The target is a type II toxin-antitoxin system HicB family antitoxin from Blautia obeum.

Target sequence: MNYCIMMKYSAKENCYIVTVPDLPGCMADGKSPNEAYENVKNVIQEWIDTAMAAGRTIPEPSFGQDNF

Starting nanobody, numbered sequentially along the chain: QVQLVESGGGLVQAGDSLRLACAASGITDSIRTMGWFRQAPGKEREYIARIIITRDKTYYADSVKGRYTISRDNAKNTAYLQMNSLKPEDTANYYCAATRSIIADDDEEYYAYWGQGTQVTVSS

The predicted pose of the binder on its target:
């Protein structure tokens, strides 16, 4: 299952910031686009594991699906 | 995969200072945020402060702003909470928390790892 990610450069923070629209609070940064991408993959897994351990619903990927 | 152990709690007098430490161990190299929460008897757990480790950026709850300072020792994977001008209403169990996410708000749901807590008691 693949979640859409959104990556932006933040001049204020001087880094790349990645958010995951379907997973509130799932957010990573990196000094390069590749580093930020690798980091957000780890954060997605942690988010899912934490939610499952707490008995919370795991949102299905919906943002940006079916547009390609 | 990550264990957090708080230390430095104890009994102090109003007006005193106290420094809490939170040592992280295990697979810690990807931890990005460490934070502190507290829970007074009969109350819900309350956000206090957090630090975004890679940028040393700190955030504080209004209830402690100006009195508390969060910091970090990169070499020891340890976060600290310096508490000054302590009041009896600061009496609580203090918890350290951590996550691989960089967090934009104070919601405890976003923290994956939690310590057992350390008690701080401030007498008048």
């Amino acid at each position: 299952m693949n979640y859409c990610i959104m990556m932006k450069y933040s001049a204020k923070e001087n880094c790349y910031i990645v958010t995951v629209p379907d997973l509130p609070g799932c957010m990573a940064d990196g000094k390069s686009p590749n580093e930020a991408y690798e980091n957000v993959k780890n954060v997605i897994q942690e988010w899912i594991d934490t939610a499952m351990a707490a008995g919370r619903t795991i949102p299905e990927p919906s943002f940006g699906q079916d547009n390609f | 995969q990550v264990q957090l152990v708080e230390s430095g709690g104890g009994l102090v007098q109003a007006g005193d200072s106290l420094r809490l430490a939170c040592a992280a161990s295990g697979i810690t190299d990807s931890i990005r945020t460490m934070g502190w929460f507290r829970q007074a008897p009969g109350k819900e757990r309350e956000y206090i402060a957090r630090i975004i480790i890679t940028r040393d950026k700190t955030y504080y709850a209004d209830s402690v702003k100006g009195r508390y300072t969060i910091s970090r020792d990169n070499a020891k994977n340890t976060a600290y909470l310096q508490m000054n001008s302590l009041k009896p209403e600061d009496t609580a169990n203090y918890y350290c928390a951590a996550t691989r996410s960089i967090i934009a708000d104070d919601d405890e749901e976003y923290y994956a790892y939690w310590g057992q807590g350390t008690q701080v008691t401030v007498s008048s």

Every structure here, and every gain, loss or tie, is computed rather than measured.

## Candidate 1: position 109

The first mutation is p.Glu109Trp, in the binder's CDR3 loop, where the glutamate rests against target Arg56. The modelled interface improves, and the mutation is kept. Trp109 still meets Arg56, but also lies against target Trp47, Ala51 and Ala54 and makes a backbone hydrogen bond to Thr50. The broad indole ring probably covers this largely nonpolar helix face better than a charged side chain can.

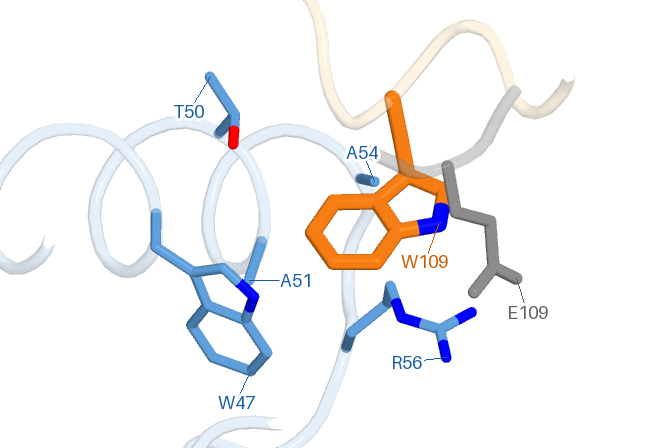
The p.Glu109Trp site, with the old side chain in gray, the new one in orange, and target Trp47, Thr50, Ala51, Ala54 and Arg56 in blue. The close-ups each come from a single predicted structure, whose polar contacts are dashed; the text counts only contacts that most of the models share.

## Candidate 2: positions 103 and 110

Next, p.Ile103Leu and p.Tyr110Pro come together in CDR3. Ile103 grazes target Gly25, while Tyr110 sits against Gly25 and Trp47. The calculation disfavors the pair, which is dropped. Leu103 reaches target Met27, but Pro110 only brushes Glu46, and the binder's Trp109 loses its hydrogen bond. Proline may distort the loop, though its effect is not isolated.

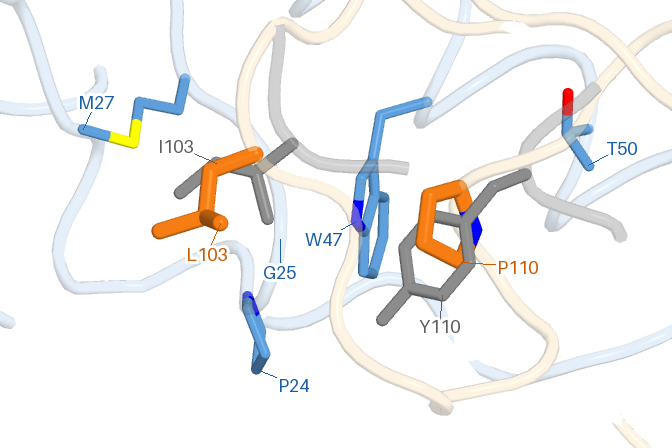
Mutations p.Tyr110Pro and p.Ile103Leu beside target Gly25, Met27 and Trp47.

## Candidate 3: position 55

In CDR2, p.Arg55Tyr replaces an arginine that forms salt bridges with target Glu13 and Asp29. The modelled interface is essentially unchanged, so arginine stays. Tyr55 lies against target Glu13, Cys15 and Asp29 and hydrogen-bonds to Asp29, apparently making up for the lost charge pairing.

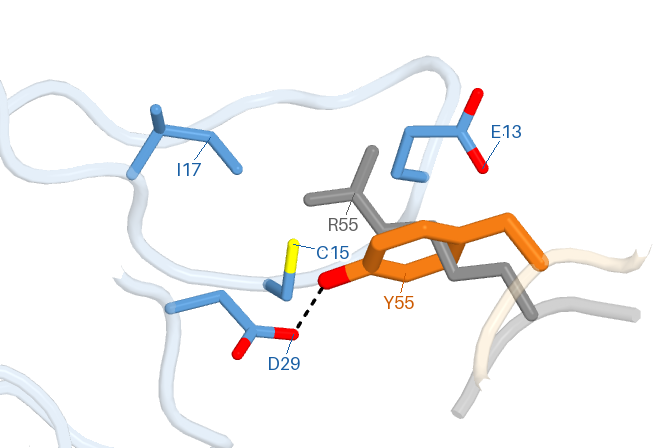
Mutation p.Arg55Tyr with target Glu13, Cys15, Ile17 and Asp29.

## Candidate 4: position 32

The CDR1 mutation p.Arg32Leu changes another arginine paired with target Asp29. Compared with the best design so far, the modelled interface deteriorates sharply. Leu32 touches target Ala28 but cannot form a salt bridge, which suggests that positive charge matters at this position.

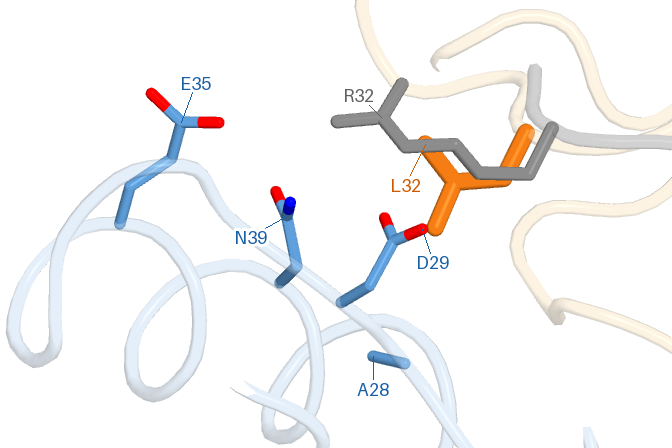
Mutation p.Arg32Leu near target Ala28, Asp29, Glu35 and Asn39.

## Candidate 5: positions 32, 99 and 110

This candidate combines p.Arg32Tyr, p.Thr99Ala and p.Tyr110Phe. Arg32 pairs with target Asp29, Thr99 in CDR3 hydrogen-bonds to target Glu46, and Tyr110 covers target Gly25 and Trp47. The combination is strongly disfavored by the calculation, which cannot place the binder reliably. Each mutation removes a charge or hydroxyl, so lost polar contacts are a plausible cause.

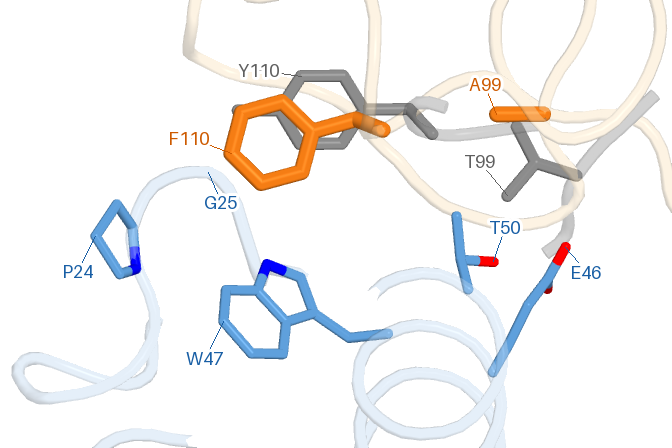
Mutations p.Tyr110Phe and p.Thr99Ala with target Gly25, Glu46 and Trp47.

## Candidate 6: position 101

With p.Ser101Pro, the change falls on a CDR3 serine that hydrogen-bonds to the backbone of target Met27. The modelled interface deteriorates severely, leaving no dependable binding geometry. Proline restricts the backbone and lacks an amide hydrogen, so it may upset the neighboring main-chain pairing between binder Ile102 and target Met27.

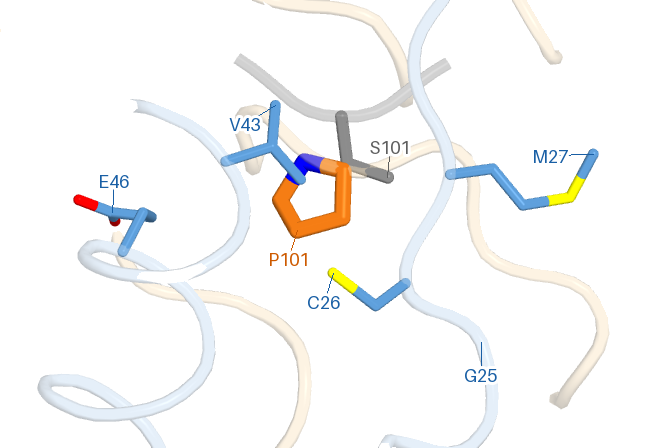
Mutation p.Ser101Pro beside target Gly25, Cys26, Met27, Val43 and Glu46.

## Candidate 7: positions 32, 100 and 102

Here p.Arg32Ile joins p.Arg100Ser and p.Ile102Val. Arg32 pairs with target Asp29, and Arg100 holds target Glu46 through a salt bridge and a backbone hydrogen bond. Ile102 runs along the target strand from Met27 to Asp29. The calculation heavily disfavors the set and finds no convincing arrangement. Losing salt bridges while trimming the strand contact may remove too much support.

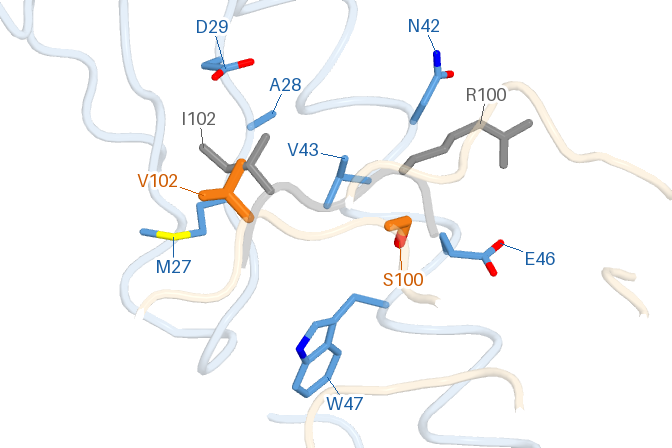
Mutations p.Ile102Val and p.Arg100Ser with target Met27, Ala28, Asp29 and Glu46.

## Candidate 8: positions 110 and 112

Mutations p.Tyr110His and p.Ala112Tyr alter the ring over target Gly25 and Trp47 and the small CDR3 side chain against target Glu46. The modelled interface deteriorates greatly, and the binder's placement becomes uncertain. Tyrosine might be too bulky at position 112, but there are no trustworthy contacts to confirm this.

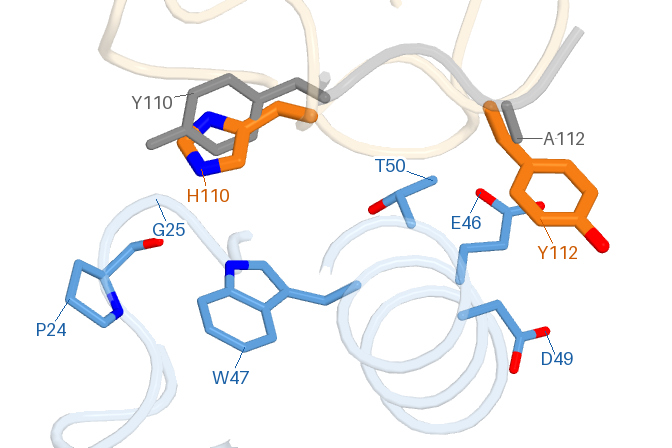
Mutations p.Tyr110His and p.Ala112Tyr near target Gly25, Glu46, Trp47 and Asp49.

## Candidate 9: positions 54, 100 and 103

This candidate carries p.Thr54Tyr, p.Arg100Val and p.Ile103Val. Thr54 in CDR2 hydrogen-bonds to target Asp29, Arg100 engages target Glu46, and Ile103 skims target Gly25. It is strongly disfavored by the calculation, and no credible complex emerges. Crowding near Asp29 or poorer contact with Glu46 could contribute, but the effects cannot be separated.

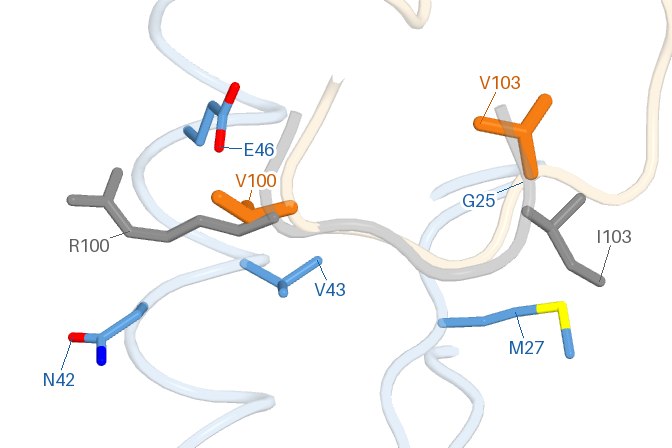
Mutations p.Arg100Val and p.Ile103Val with target Gly25, Met27, Asn42 and Glu46.

## Candidate 10: position 99

On its own, p.Thr99His replaces the threonine that hydrogen-bonds to target Glu46. The modelled interface deteriorates so far that the binder has no reliable position. Histidine can also form hydrogen bonds, but its larger ring probably cannot reproduce the geometry of a short hydroxyl side chain.

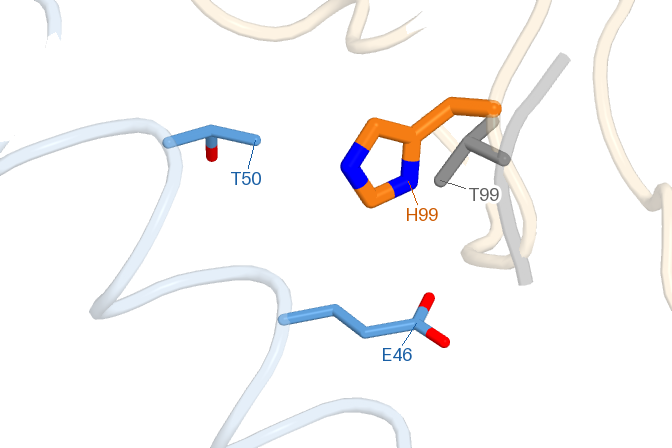
Mutation p.Thr99His beside target Glu46 and Thr50.

## Candidate 11: position 55

The best design so far still carries only p.Glu109Trp. Now p.Arg55Phe replaces the arginine bridging target Glu13 and Asp29. The calculation favors this change, and it is carried forward. Phe55 lies against target Glu13, Cys15 and Ile17, and binder Ile102 also reaches Ile17, although Thr54 loses its bond to target Asp29. Covering this nonpolar strand surface, which tyrosine did less fully, may outweigh the polar losses.

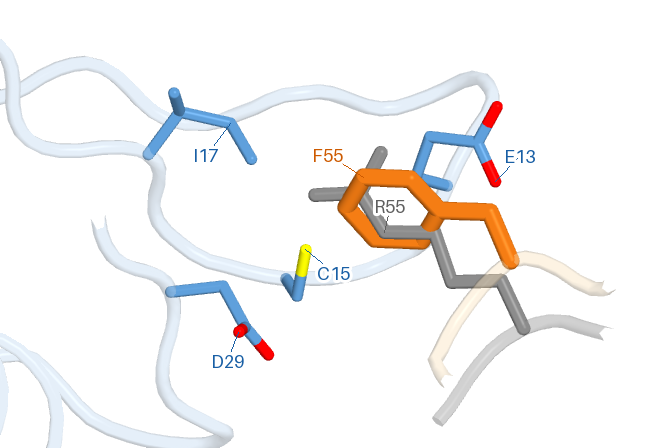
Mutation p.Arg55Phe with target Glu13, Cys15, Ile17 and Asp29.

## Candidate 12: position 101

Mutation p.Ser101Ala removes the hydroxyl bonded to the backbone of target Met27. The modelled interface holds steady, and the change is not adopted. Ala101 only grazes target Met27, Val43 and Glu46, while binder Arg32 gains a salt bridge to Glu35 and Thr54 regains its bond. The hydroxyl seems dispensable, pointing to shape or backbone restriction as proline's earlier problem.

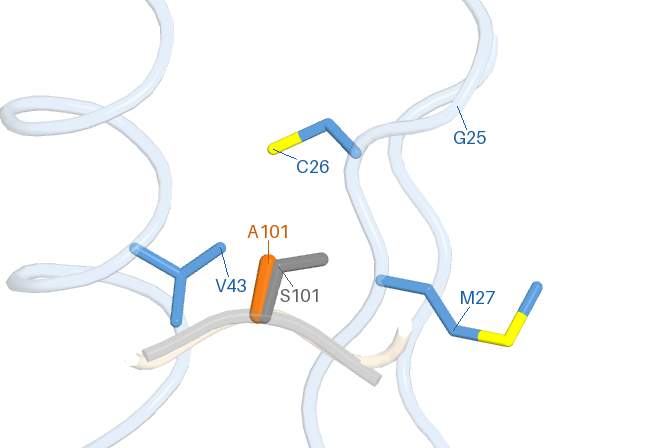
Mutation p.Ser101Ala near target Gly25, Cys26, Met27 and Val43.

## Candidate 13: positions 110 and 111

Adjacent residues change in p.Tyr110Trp and p.Tyr111His. Tyr110 covers target Gly25 and Trp47 and bonds to the Pro24 backbone, while Tyr111 brushes target Thr50. The calculation strongly disfavors the pair. His111 remains peripheral, Trp110 keeps only the Trp47 contact, and binder Trp109 loses both its packing with Trp47 and its bond to Thr50. A second indole may be displacing the first.

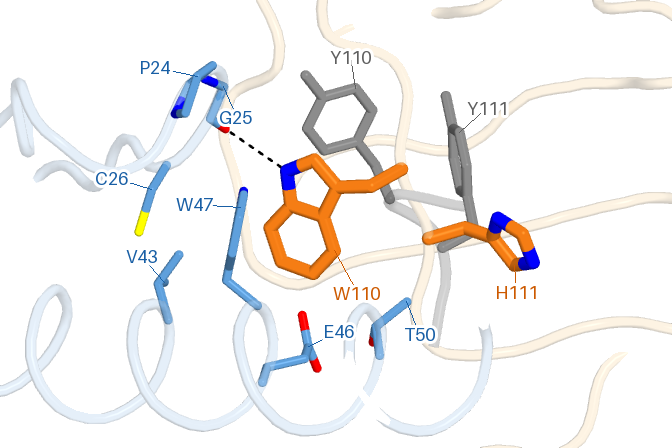
Mutations p.Tyr110Trp and p.Tyr111His with target Pro24, Gly25, Trp47 and Thr50.

## Candidate 14: positions 100, 101 and 110

This candidate combines p.Arg100Lys, p.Ser101Ala and p.Tyr110Arg. The old residues engage, respectively, target Glu46, the Met27 backbone, and the patch formed by Pro24, Gly25 and Trp47. The modelled interface improves, and all three are kept.

Lys100 retains the packing and backbone bond to target Glu46 without the salt bridge, and Ala101 makes only light contact. Arg110 lies against target Trp47 and bonds to the Gly25 backbone, while binder Trp109 adds packing against Thr50. A flexible arginine may fit well beside Trp109. Since p.Ser101Ala alone was neutral, the gain probably involves one or both of the other mutations.

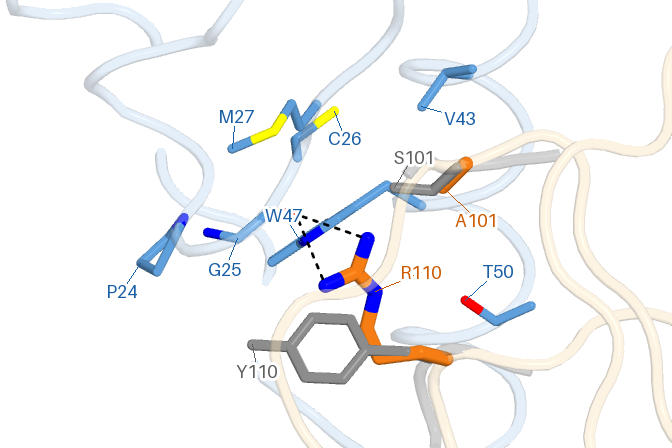
Mutations p.Tyr110Arg and p.Ser101Ala beside target Gly25, Met27 and Trp47.

## Candidate 15: positions 54 and 111

Next come p.Thr54Ser and p.Tyr111Pro. Thr54 both touches and hydrogen-bonds to target Asp29, whereas Tyr111 hardly reaches target Thr50. The modelled interface deteriorates steeply, with no trustworthy placement of the binder. Serine keeps a hydroxyl, so proline reshaping CDR3 is a reasonable suspicion, though threonine's methyl could matter too.

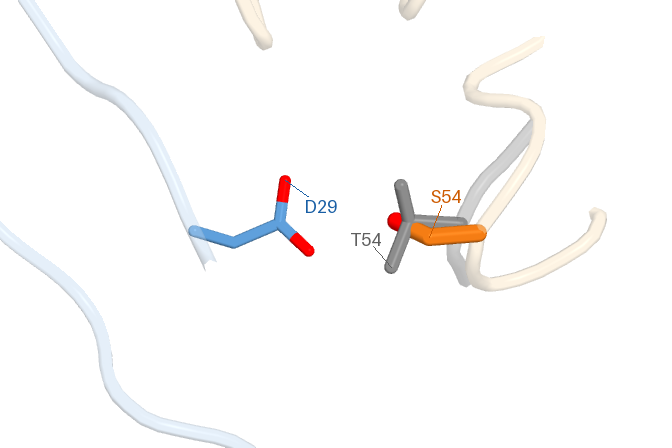
Mutation p.Thr54Ser near target Asp29, with the variant laid onto the earlier design's pose.

## Candidate 16: positions 100, 109 and 110

Here the mutations are p.Lys100Leu, p.Trp109Ala and p.Arg110Tyr. Lys100 contacts target Glu46, Trp109 spans target Trp47, Thr50, Ala51 and Arg56, and Arg110 links target Gly25 and Trp47. The set is heavily disfavored by the calculation. Leu100 preserves the backbone bond and Tyr110 rests on target Pro24 and Gly25, but Ala109 merely skims Thr50 and Arg56. Uncovering the helix around Trp47 is the likeliest cost.

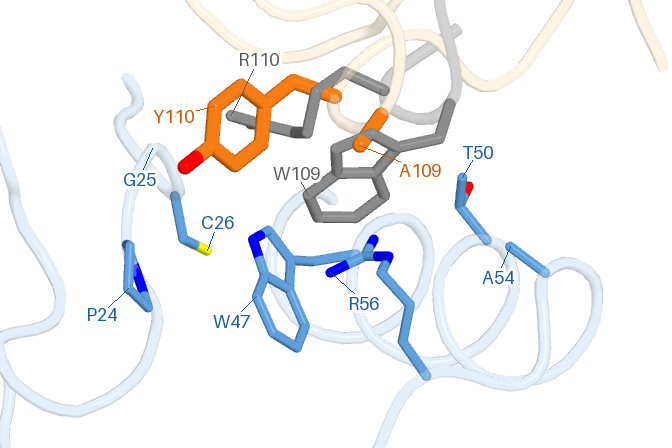
Mutations p.Arg110Tyr and p.Trp109Ala with target Pro24, Gly25, Trp47, Thr50 and Arg56.

## Candidate 17: position 99

With p.Thr99Lys, a positive side chain replaces the threonine bonded to target Glu46. The calculation strongly disfavors it. Lys99 scarcely contacts Glu46, while binder Trp109 loses its bond to Thr50 and binder Arg110 leaves Trp47. As with histidine, the larger residue seems to fit poorly, even with a complementary charge.

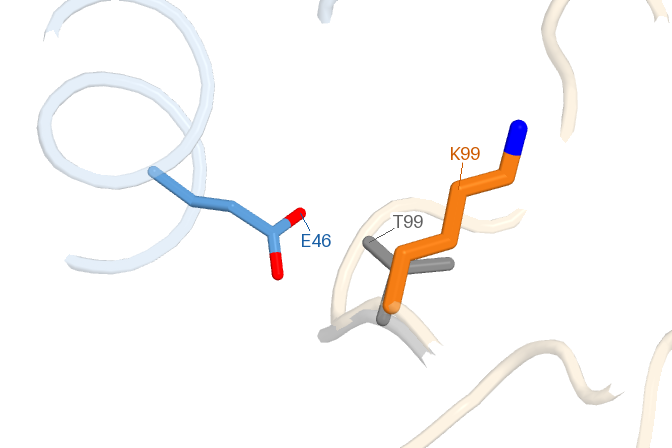
Mutation p.Thr99Lys beside target Glu46.

## Candidate 18: positions 55 and 104

This candidate pairs p.Phe55Trp with p.Ala104Lys. Phe55 covers target Glu13, Cys15 and Ile17, while Ala104 in CDR3 has no consistent target contact. The modelled interface improves, and both mutations join the best design so far. Trp55 meets target Glu13, Ile17 and Met27 and hydrogen-bonds to Asp29. Lys104 also leans on Met27, and binder Arg32 adds a salt bridge to Glu35. Fuller burial of Met27 and the added polar contacts may explain the gain, which cannot be assigned to either mutation alone.

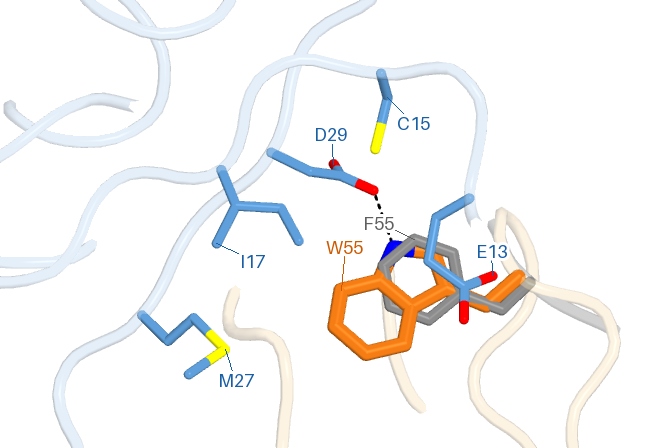
Mutation p.Phe55Trp with target Glu13, Cys15, Ile17, Met27 and Asp29.

## Candidate 19: position 113

At the end of CDR3, p.Tyr113Lys replaces a tyrosine that only brushes target Glu46. The calculation shows no clear preference, so tyrosine stays. Lys113 makes no lasting target contact, suggesting that this position contributes little to the interface.

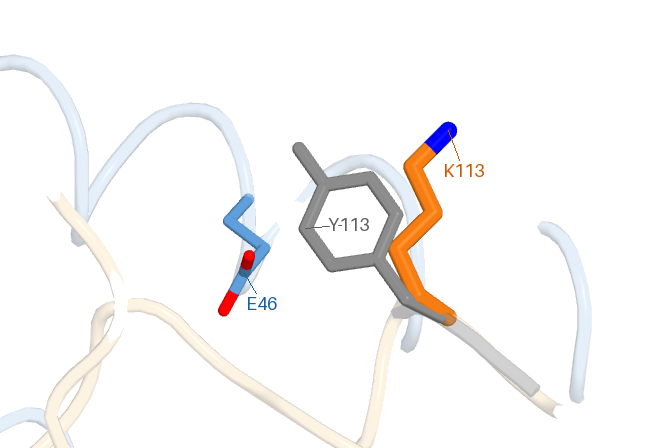
Mutation p.Tyr113Lys near target Glu46.

## What the predictions favor

The overall best design is candidate 18, whose modelled interface is confidently placed and greatly improved over the start. It carries p.Arg55Trp, p.Arg100Lys, p.Ser101Ala, p.Ala104Lys, p.Glu109Trp and p.Tyr110Arg.

Final nanobody: QVQLVESGGGLVQAGDSLRLACAASGITDSIRTMGWFRQAPGKEREYIARIIITWDKTYYADSVKGRYTISRDNAKNTAYLQMNSLKPEDTANYYCAATKAIIKDDDEWRYAYWGQGTQVTVSS

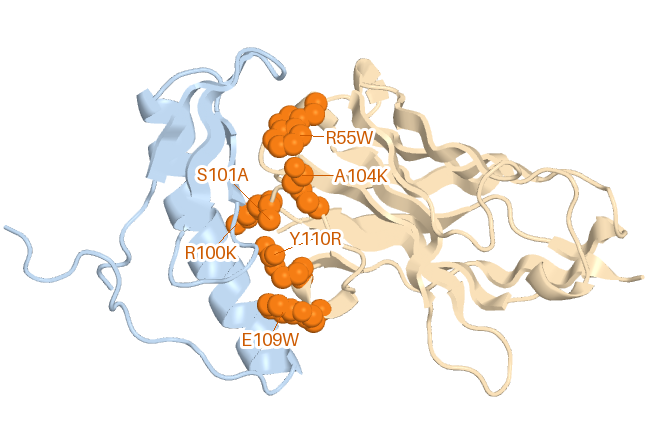
The final complex, with the target in pale blue, the binder in pale orange and side chains that differ from the start as orange spheres.

The predictions favor large aromatic side chains at two binder positions: tryptophan at 109, over the target helix around Trp47, and phenylalanine or tryptophan at 55, by target Glu13 and Ile17. They also favor a positive Arg32 facing target Asp29 and Glu35, and a compact Thr99 bonded to target Glu46.

In the best model, binder Lys100 and Ile102 make backbone hydrogen bonds to target Glu46 and Met27, Thr54 bonds to target Asp29, Lys104 covers target Met27, and Arg110 links target Gly25 and Trp47. These binder positions change only in combinations, so their individual preferences are less certain. Position 101 accepts serine or alanine, and 113 tolerates lysine.

The calculations argue against leucine at 32, histidine or lysine at 99, and proline at 101. Combinations that shrink Trp109, put another tryptophan beside it, or introduce proline at 110 or 111 are also disfavored.